Redesigning a minibinder against a bacterial Mor domain protein

The chemical problem at this site is that greasy and charged groups lie close together. The target, a bacterial Mor transcription activator domain-containing protein, presents leucines, prolines and a tryptophan among lysines and arginines. A binder has to displace water from the nonpolar surface without leaving the neighbouring charges buried and unpaired.

Target sequence: MGIPRHRRNLPAAPQPEDAASFPAVDDELLRTLPPLLRAVVRALGFGRAREWLAEHGGVNVTLPARRTQALLLEADELARLRHTLAPHLDAAGRCWMPKADKLFIRVRDAQIRKDRPATSVNALARRENLSSRQILNICREDDERQFDLF

Starting minibinder, 82 residues: LRRQFRRFDRQLDRRSRDFDRALYLQALNFWWYHVLRGGRDGRPGDFADDDAERWLQLAEEAAAAGDPRAFRRFLRRAARRL

This is the structural model for those sequences.
Amino acid sequence: MGIPRHRRNLPAAPQPEDAASFPAVDDELLRTLPPLLRAVVRALGFGRAREWLAEHGGVNVTLPARRTQALLLEADELARLRHTLAPHLDAAGRCWMPKADKLFIRVRDAQIRKDRPATSVNALARRENLSSRQILNICREDDERQFDLF
Amino acid sequence: LRRQFRRFDRQLDRRSRDFDRALYLQALNFWWYHVLRGGRDGRPGDFADDDAERWLQLAEEAAAAGDPRAFRRFLRRAARRL
């Protein structure tokens, strides 16, 4: 399900000001990930890496030079992934991929909290595809600001 | 977990002169994942073990420098946080 193929090509920035004002994930936060996961993020971007690893984590994965359809990767994604993962690949082009969802959530939530002072709850919810309540739960400190009558 | 640590440690010791980068990265990724696996998702402060993360970062630097003894030392310190 995690492949946005023909369903609609959502604009990369449905709200240009919102999209342009949000960095992907700060390098400081990415450095808390294992080197392998950092390499996947460099190849695919944070959101796409998390999506892809949800389908392919927890096993050894083969990265062939040419068969992108088996891994649900575009040709340029596969090429970038093979490049950044080259030090991690064995002779058969395989790499151990951890189940990493909790680590990605940890980094996502840290970035949300860092962005919250300058970014509305609704904008963060759209960016992360989360409910506004989920954003508020992540940012409990910022819930108190919402009750501040100014 | 001790058995897996000894396996990596022996492999790293045996290959220290040859400097097998893939073996270093495999060991580093294994321990980094296990150090962080037990954290709580909704509490980033509890999730972060600053000492273990610091030792893992130093181990990564030692691997990049080709220093297997420093790498093993820093991994052992990170592993004690488990």
């Amino acid at each position: 399900m995690g492949i946005p193929r023909h369903r609609r090509n959502l604009p990369a920035a449905p709200q240009p000001e919102d999209a342009a004002s949000f960095p992907a994930v700060d390098d400081e936060l990415l450095r808390t990930l294992p080197p392998l996961l950092r390499a996947v993020v460099r190849a695919l971007g944070f959101g796409r890496a998390r999506e892809w690893l949800a389908e392919h984590g927890g096993v050894n994965v083969t990265l062939p030079a040419r068969r992108t359809q088996a891994l649900l990767l575009e040709a340029d994604e596969l090429a970038r992934l093979r490049h950044t993962l080259a030090p991690h690949l064995d002779a058969a082009g395989r790499c151990w991929m951890p189940k990493a969802d909790k680590l990605f959530i940890r980094v996502r939530d840290a970035q949300i909290r860092k962005d919250r002072p300058a970014t509305s709850v609704n904008a963060l919810a759209r960016r992360e595809n989360l409910s506004s309540r989920q954003i508020l739960n992540i940012c409990r400190e910022d819930d108190e600001r919402q009750f501040d009558l100014f | 977990l001790r058995r897996q640590f000894r396996r990596f440690d022996r492999q790293l010791d045996r290959r220290s002169r040859d400097f097998d980068r893939a073996l270093y990265l495999q060991a580093l990724n294994f321990w980094w994942y296990h150090v962080l696996r037990g954290g709580r998702d909704g509490r980033p402060g509890d999730f972060a073990d600053d000492d273990a993360e610091r030792w893992l970062q130093l181990a990564e630097e030692a691997a990049a420098a080709g220093d297997p003894r420093a790498f093993r030392r820093f991994l052992r310190r990170a592993a004690r946080r488990l």

Each step makes one or two changes to the best design so far and is judged against it. All structures and effects on binding described here come from computation, and none from experiment.

1. The first step combines W32I in the binder's helix 2 with E53Y in helix 3. The starting design has no reliable placement on the target, so neither old residue has partners we can name. Predicted binding weakens relative to the start, and both changes are dropped. The variant cannot be placed either, which leaves no way to tell whether the loss of the indole or of the carboxylate matters.

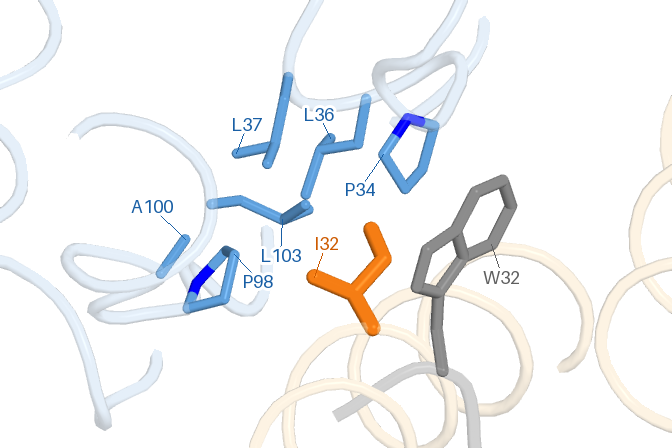
W32I near target P34, L36 and L103, with the old binder laid onto the new pose, the old side chain gray, the new one orange and target residues blue. These views use one predicted model apiece and draw its polar contacts as dashes; a bond that most other predictions lack is treated as absent in the text.

2. E60G removes a helix 3 glutamate whose contacts are likewise undefined. By the calculation this is probably a worse binder, and the glutamate stays. No dependable pose emerges. Glycine tends to destabilize helices, and the change also removes a negative charge, so either could account for the loss.

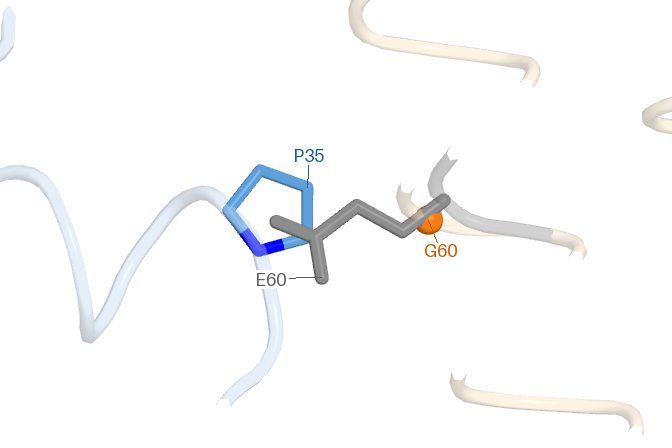
E60G and target P35, with the old binder overlaid on the new pose.

3. L25H and Y33E make helix 2 more polar at two positions with no established partners. Should they be adopted, the target is expected to be held more weakly, so they are set aside. The binding mode remains unresolved, and contacts cannot explain the result.

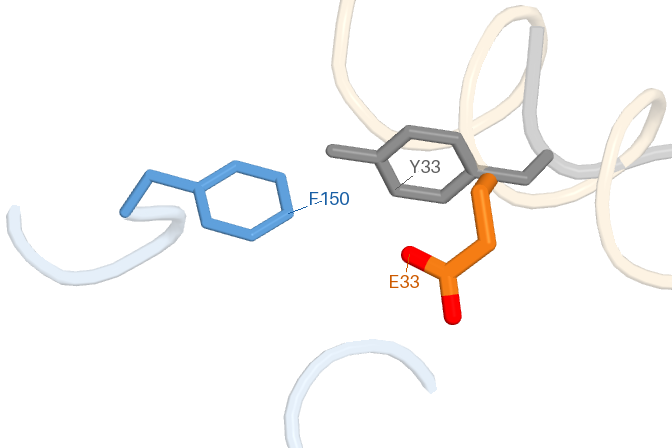
Y33E and target F150, with the old binder superposed on the new pose.

4. Y33R and E60R put arginines into helices 2 and 3, again replacing residues without assigned contacts. In this binder, the pair reduces predicted binding and is not kept. Docking is still uncertain. Extra positive charge may be unwelcome near a basic site, but that is an inference from composition alone.

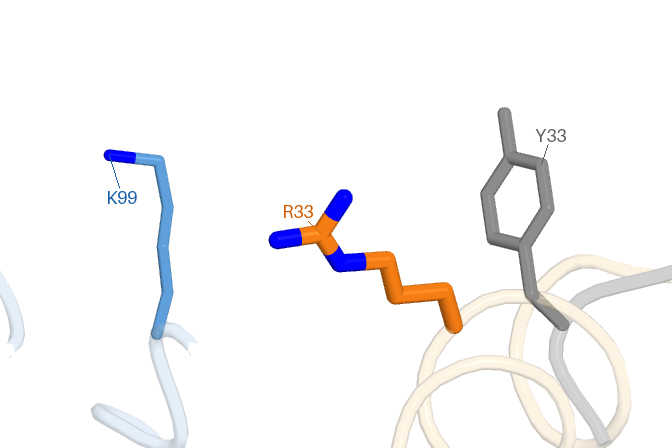
Y33R and target K99, with the old binder laid onto the new pose.

5. A48E adds a carboxylate in a binder loop, where the alanine has no known partner. Computed binding is essentially unchanged, and the starting design remains the best so far. The glutamate makes no lasting contact with the target, which would fit a position facing solvent.

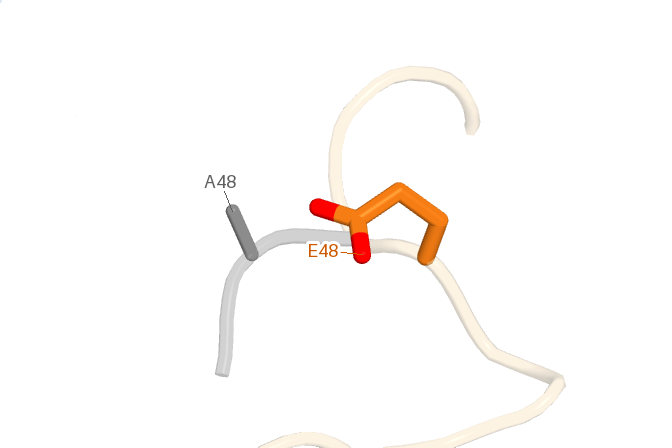
A48E, with the old binder overlaid on the new pose and no target residue close enough to draw.

6. R21T and Y33W remove a charge from helix 2 and enlarge one of its aromatic rings, at positions whose contacts are unknown. The prediction is for a poorer binder, and neither change is retained. With no trustworthy pose for the variant, the cause stays open.

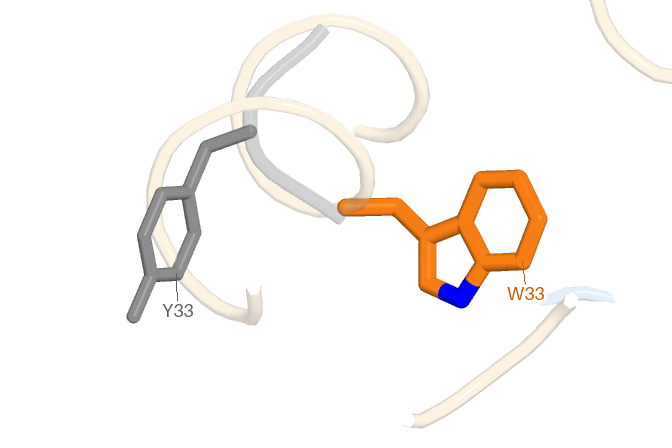
Y33W, with the old binder superposed on the new pose and no target residue within drawing range.

7. L25K and L36F replace two helix 2 leucines, neither yet located against the target, with a cation and an aromatic ring. Were they adopted, the modelled grip on the target would loosen, so both leucines stay. The complex remains ill defined, and the two effects cannot be separated.

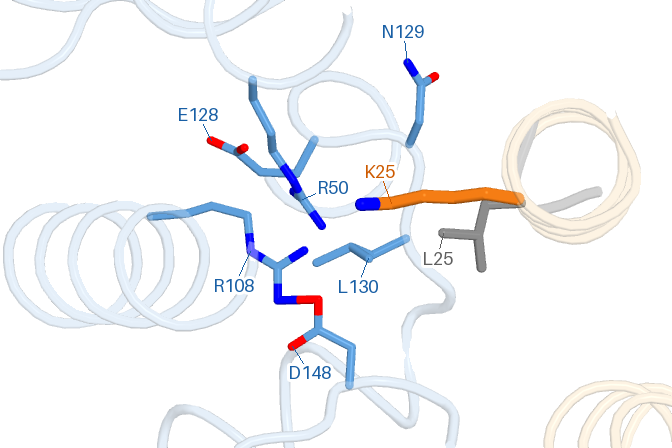
L25K near target R108, E128 and N129, with the old binder laid onto the new pose.

8. L28V shortens a helix 2 side chain, while E60F exchanges the helix 3 acid for a phenyl ring. The old residues have no assignable partners. Together the changes lower computed binding and are discarded. There is still no settled pose, though valine's modest helix propensity could contribute. Glycine, arginine and phenylalanine at binder position 60 have now all appeared in losing variants, with only glycine tested alone.

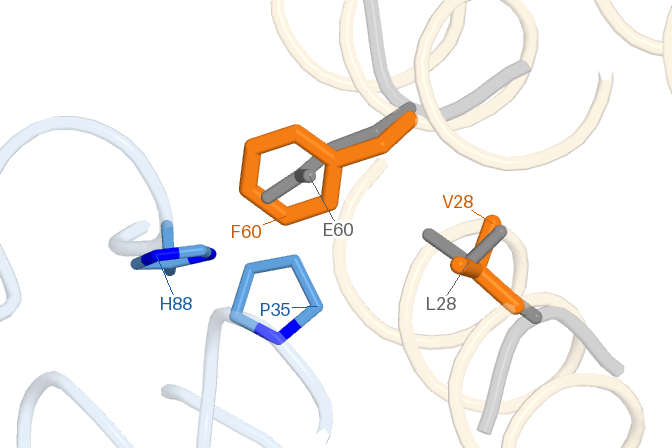
E60F and L28V with target P35 and H88, the old binder overlaid on the new pose.

9. N29S trims a polar side chain in helix 2, and L36Y puts a phenol two turns further along. What the original residues touch is undetermined. Binding is predicted to weaken against the best design so far, and the pair is dropped. The variant finds no convincing orientation, so there is no structural explanation to offer.

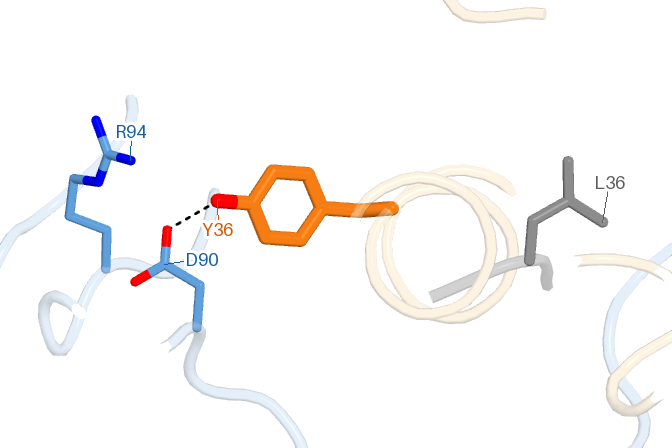
L36Y near target D90 and R94, with the old binder superposed on the new pose.

10. L25Q and A48Q place neutral amides in helix 2 and the loop, where the starting residues lack defined contacts. This is probably a weaker binder, according to the calculation, and it is not carried forward. Its placement is also uncertain. Every polar replacement of binder L25 so far accompanies a loss, hinting that a nonpolar side chain is useful there, although each comes with a second change.

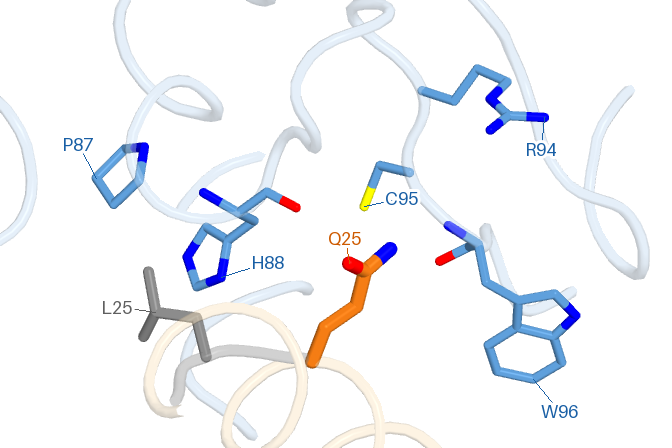
L25Q with target P87, H88 and W96.

11. L25N puts a shorter amide at the same helix position, and F47W enlarges a loop aromatic. Neither old side chain has an identifiable partner. With these changes the target would be held less tightly in the model, so the start is retained. The result extends the pattern at binder position 25, but again there is no reliable interface to inspect.

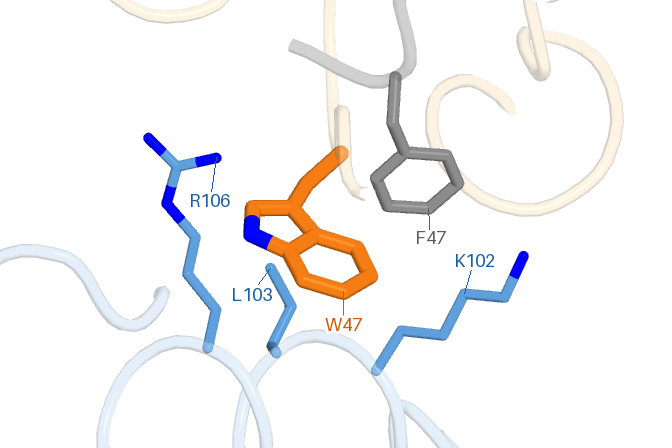
F47W near target K102, L103 and R106, with the old binder laid onto the new pose.

12. Y33T and R37L alter successive turns of helix 2, replacing a large aromatic and a cation whose contacts are unresolved. In this binder, they boost predicted binding, and the variant becomes the best design so far. There is now an interface to read: binder T33 rests against target L103, and binder L37 lies against target K102 and L103. Leucine can cover both the target leucine and the hydrocarbon stem of the lysine, where arginine would plausibly meet repulsion. The smaller threonine may also let the helix approach more closely. Since the changes arrive together, the credit belongs to the pair.

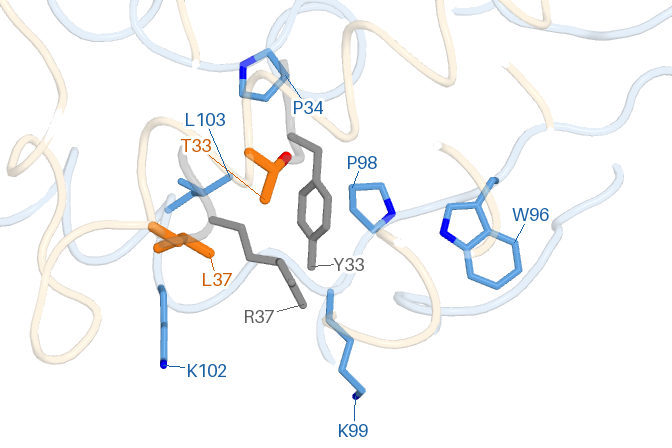
Y33T and R37L among target P98, K99, K102 and L103.

13. Q4I in helix 1 and P44Q in the loop replace residues that make no persistent contact with the target. Predicted binding is about level with the best design so far, and neither change is taken up. The binder shifts its position, but neither new side chain engages the target, which is consistent with the neutral result.

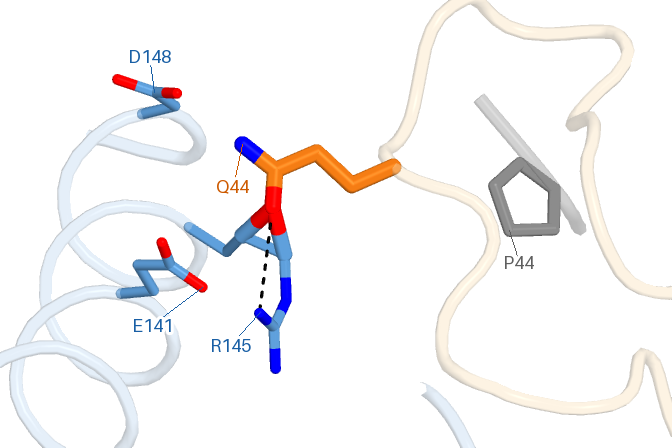
P44Q near target E141, R145 and D148, with the old binder overlaid on the new pose.

14. Q4R and Q57H exchange glutamines in helices 1 and 3, both without regular target contacts. The calculation makes this probably a better binder, and both changes go forward. Binder H57 leans on target R31 and forms a hydrogen bond to its backbone, while binder R4 finds no steady partner. An imidazole offers a flat face as well as hydrogen-bonding nitrogens, so the histidine is the more obvious explanation, though no variant tests it alone.

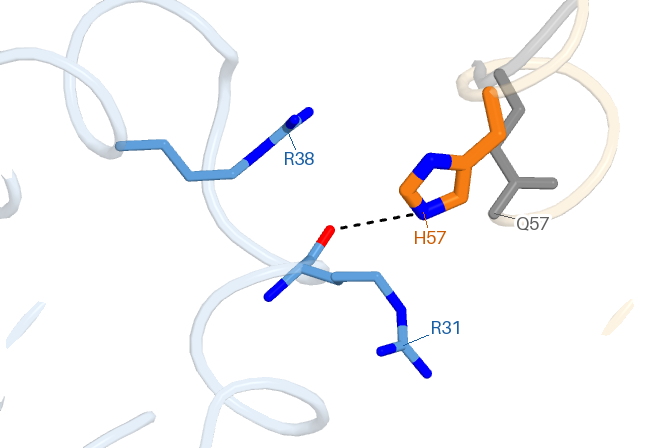
Q57H with target R31 and R38.

15. L36A cuts back a helix 2 leucine that sits against target L103 and R106. With this change adopted, the target is predicted to be held more tightly, and we have a new best design so far. The alanine still touches target L103, and its backbone now forms a hydrogen bond with target R106, while binder T33 loses its contact with L103. Here the gain belongs to a single change. The likely reason is that a methyl group leaves room for the arginine to reach the main chain. That would also fit the losses with phenylalanine and tyrosine here, although those were paired changes in the starting design.

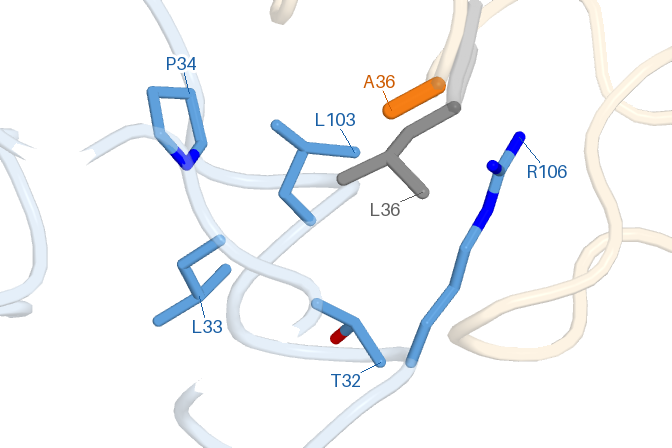
L36A among target T32, L33, P34, L103 and R106.

16. V35A shrinks a helix 2 residue and D46E lengthens a loop acid, neither of which is in sustained contact with the target. In this binder, the pair raises computed binding, and both are kept. The new residues also lack steady contacts, but the interface adjusts elsewhere. Binder T33 now meets target P98, binder W32 stops packing against target T32, and binder H57 loses both its interactions with target R31. These exchanges do not clearly explain the gain. Alanine suits a helix better than valine does, so an indirect effect on how helix 2 sits is possible, but the glutamate may equally contribute.

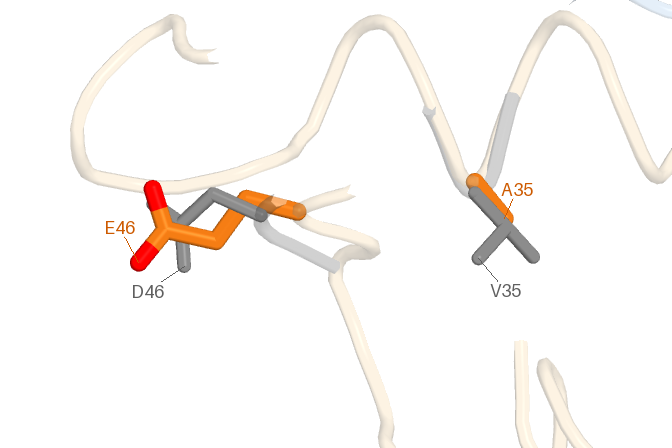
D46E and V35A, with no target residue near enough to be drawn.

17. R4W and L37D put an indole in helix 1 and an acid in helix 2. Binder R4 has no stable partner, whereas binder L37 nestles against target K102 and L103 and bonds through its backbone to target R106. Predicted binding is greatly weakened relative to the best design so far, and both changes are rejected. The tryptophan makes no consistent contact. The aspartate loses the leucine's packing and its bond to R106, making only a backbone hydrogen bond to target K102. An acid might seem a natural partner for these basic residues, but the spot appears to need nonpolar cover, and a carboxylate is costly to strip of water. That reading also fits the earlier gain when arginine gave way to leucine, though R4W may share the blame.

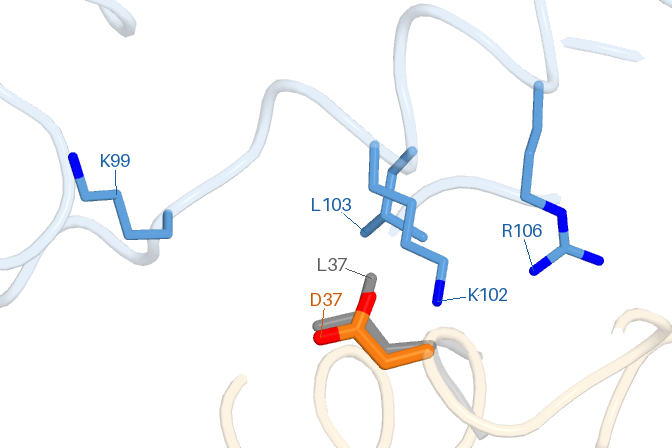
L37D with target K99, K102, L103 and R106.

The best design overall comes from step 16 and carries Q4R, Y33T, V35A, L36A, R37L, D46E and Q57H. It is predicted to bind far better than the start, and its interface is modelled with confidence.

Final sequence: LRRRFRRFDRQLDRRSRDFDRALYLQALNFWWTHAALGGRDGRPGEFADDDAERWLHLAEEAAAAGDPRAFRRFLRRAARRL

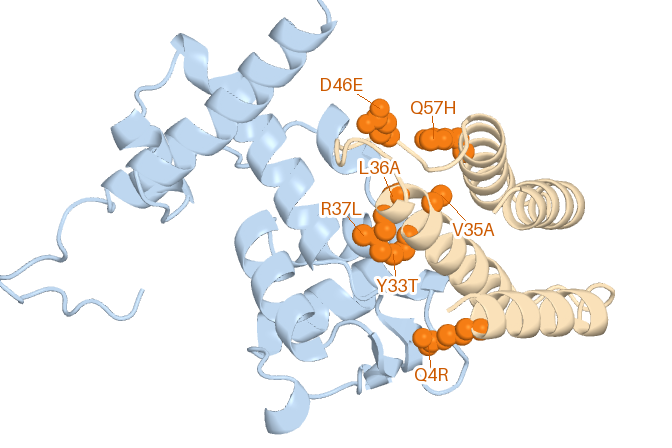
The final complex, with the target pale blue, the binder pale orange and side chains that differ from the start shown as orange spheres.

The predictions favor an interface built on the binder's helix 2, with compact or aliphatic residues toward its C-terminal end. The clearest evidence is for alanine at binder position 36, which touches target L103 and offers its backbone to target R106. Beside it, the favored choices are leucine at 37, covering target K102 and L103, and threonine at 33, against target P98, although both come from paired changes.

Earlier in that helix, the favored design keeps its original residues. Binder L25 lies against target P87 and H88, and binder F30 meets target W96. Binder N29 touches target L36 and forms hydrogen bonds to its backbone and to target H88. Binder W32 spreads over target L33, P34 and P35 and bonds to the backbone of target T32. This suggests a nonpolar residue at 25, an amide at 29 and aromatics at 30 and 32, bearing in mind that F30 is never varied and the others never alone.

Outside helix 2, the predictions favor glutamate at binder position 60, which rests on target P35 and forms a salt bridge with target R38. In the loop, the backbones of binder D41 and G42 bond to target R145 and R106 respectively. Binder P44 fits among target T32, R106, V107 and A110, although a variant replacing it is neutral in an earlier design. Binder R43 sits near target R145, a possible repulsion that remains untested.

The changes to avoid, on these predictions, are charge at binder position 37, bulk at 36 and loss of the glutamate at 60, and more tentatively polar residues at 25 and large or charged ones at 33. What the models favor for this target is close nonpolar cover over its leucines and prolines, with its flanking arginines met by backbone hydrogen bonds and a well-placed acid.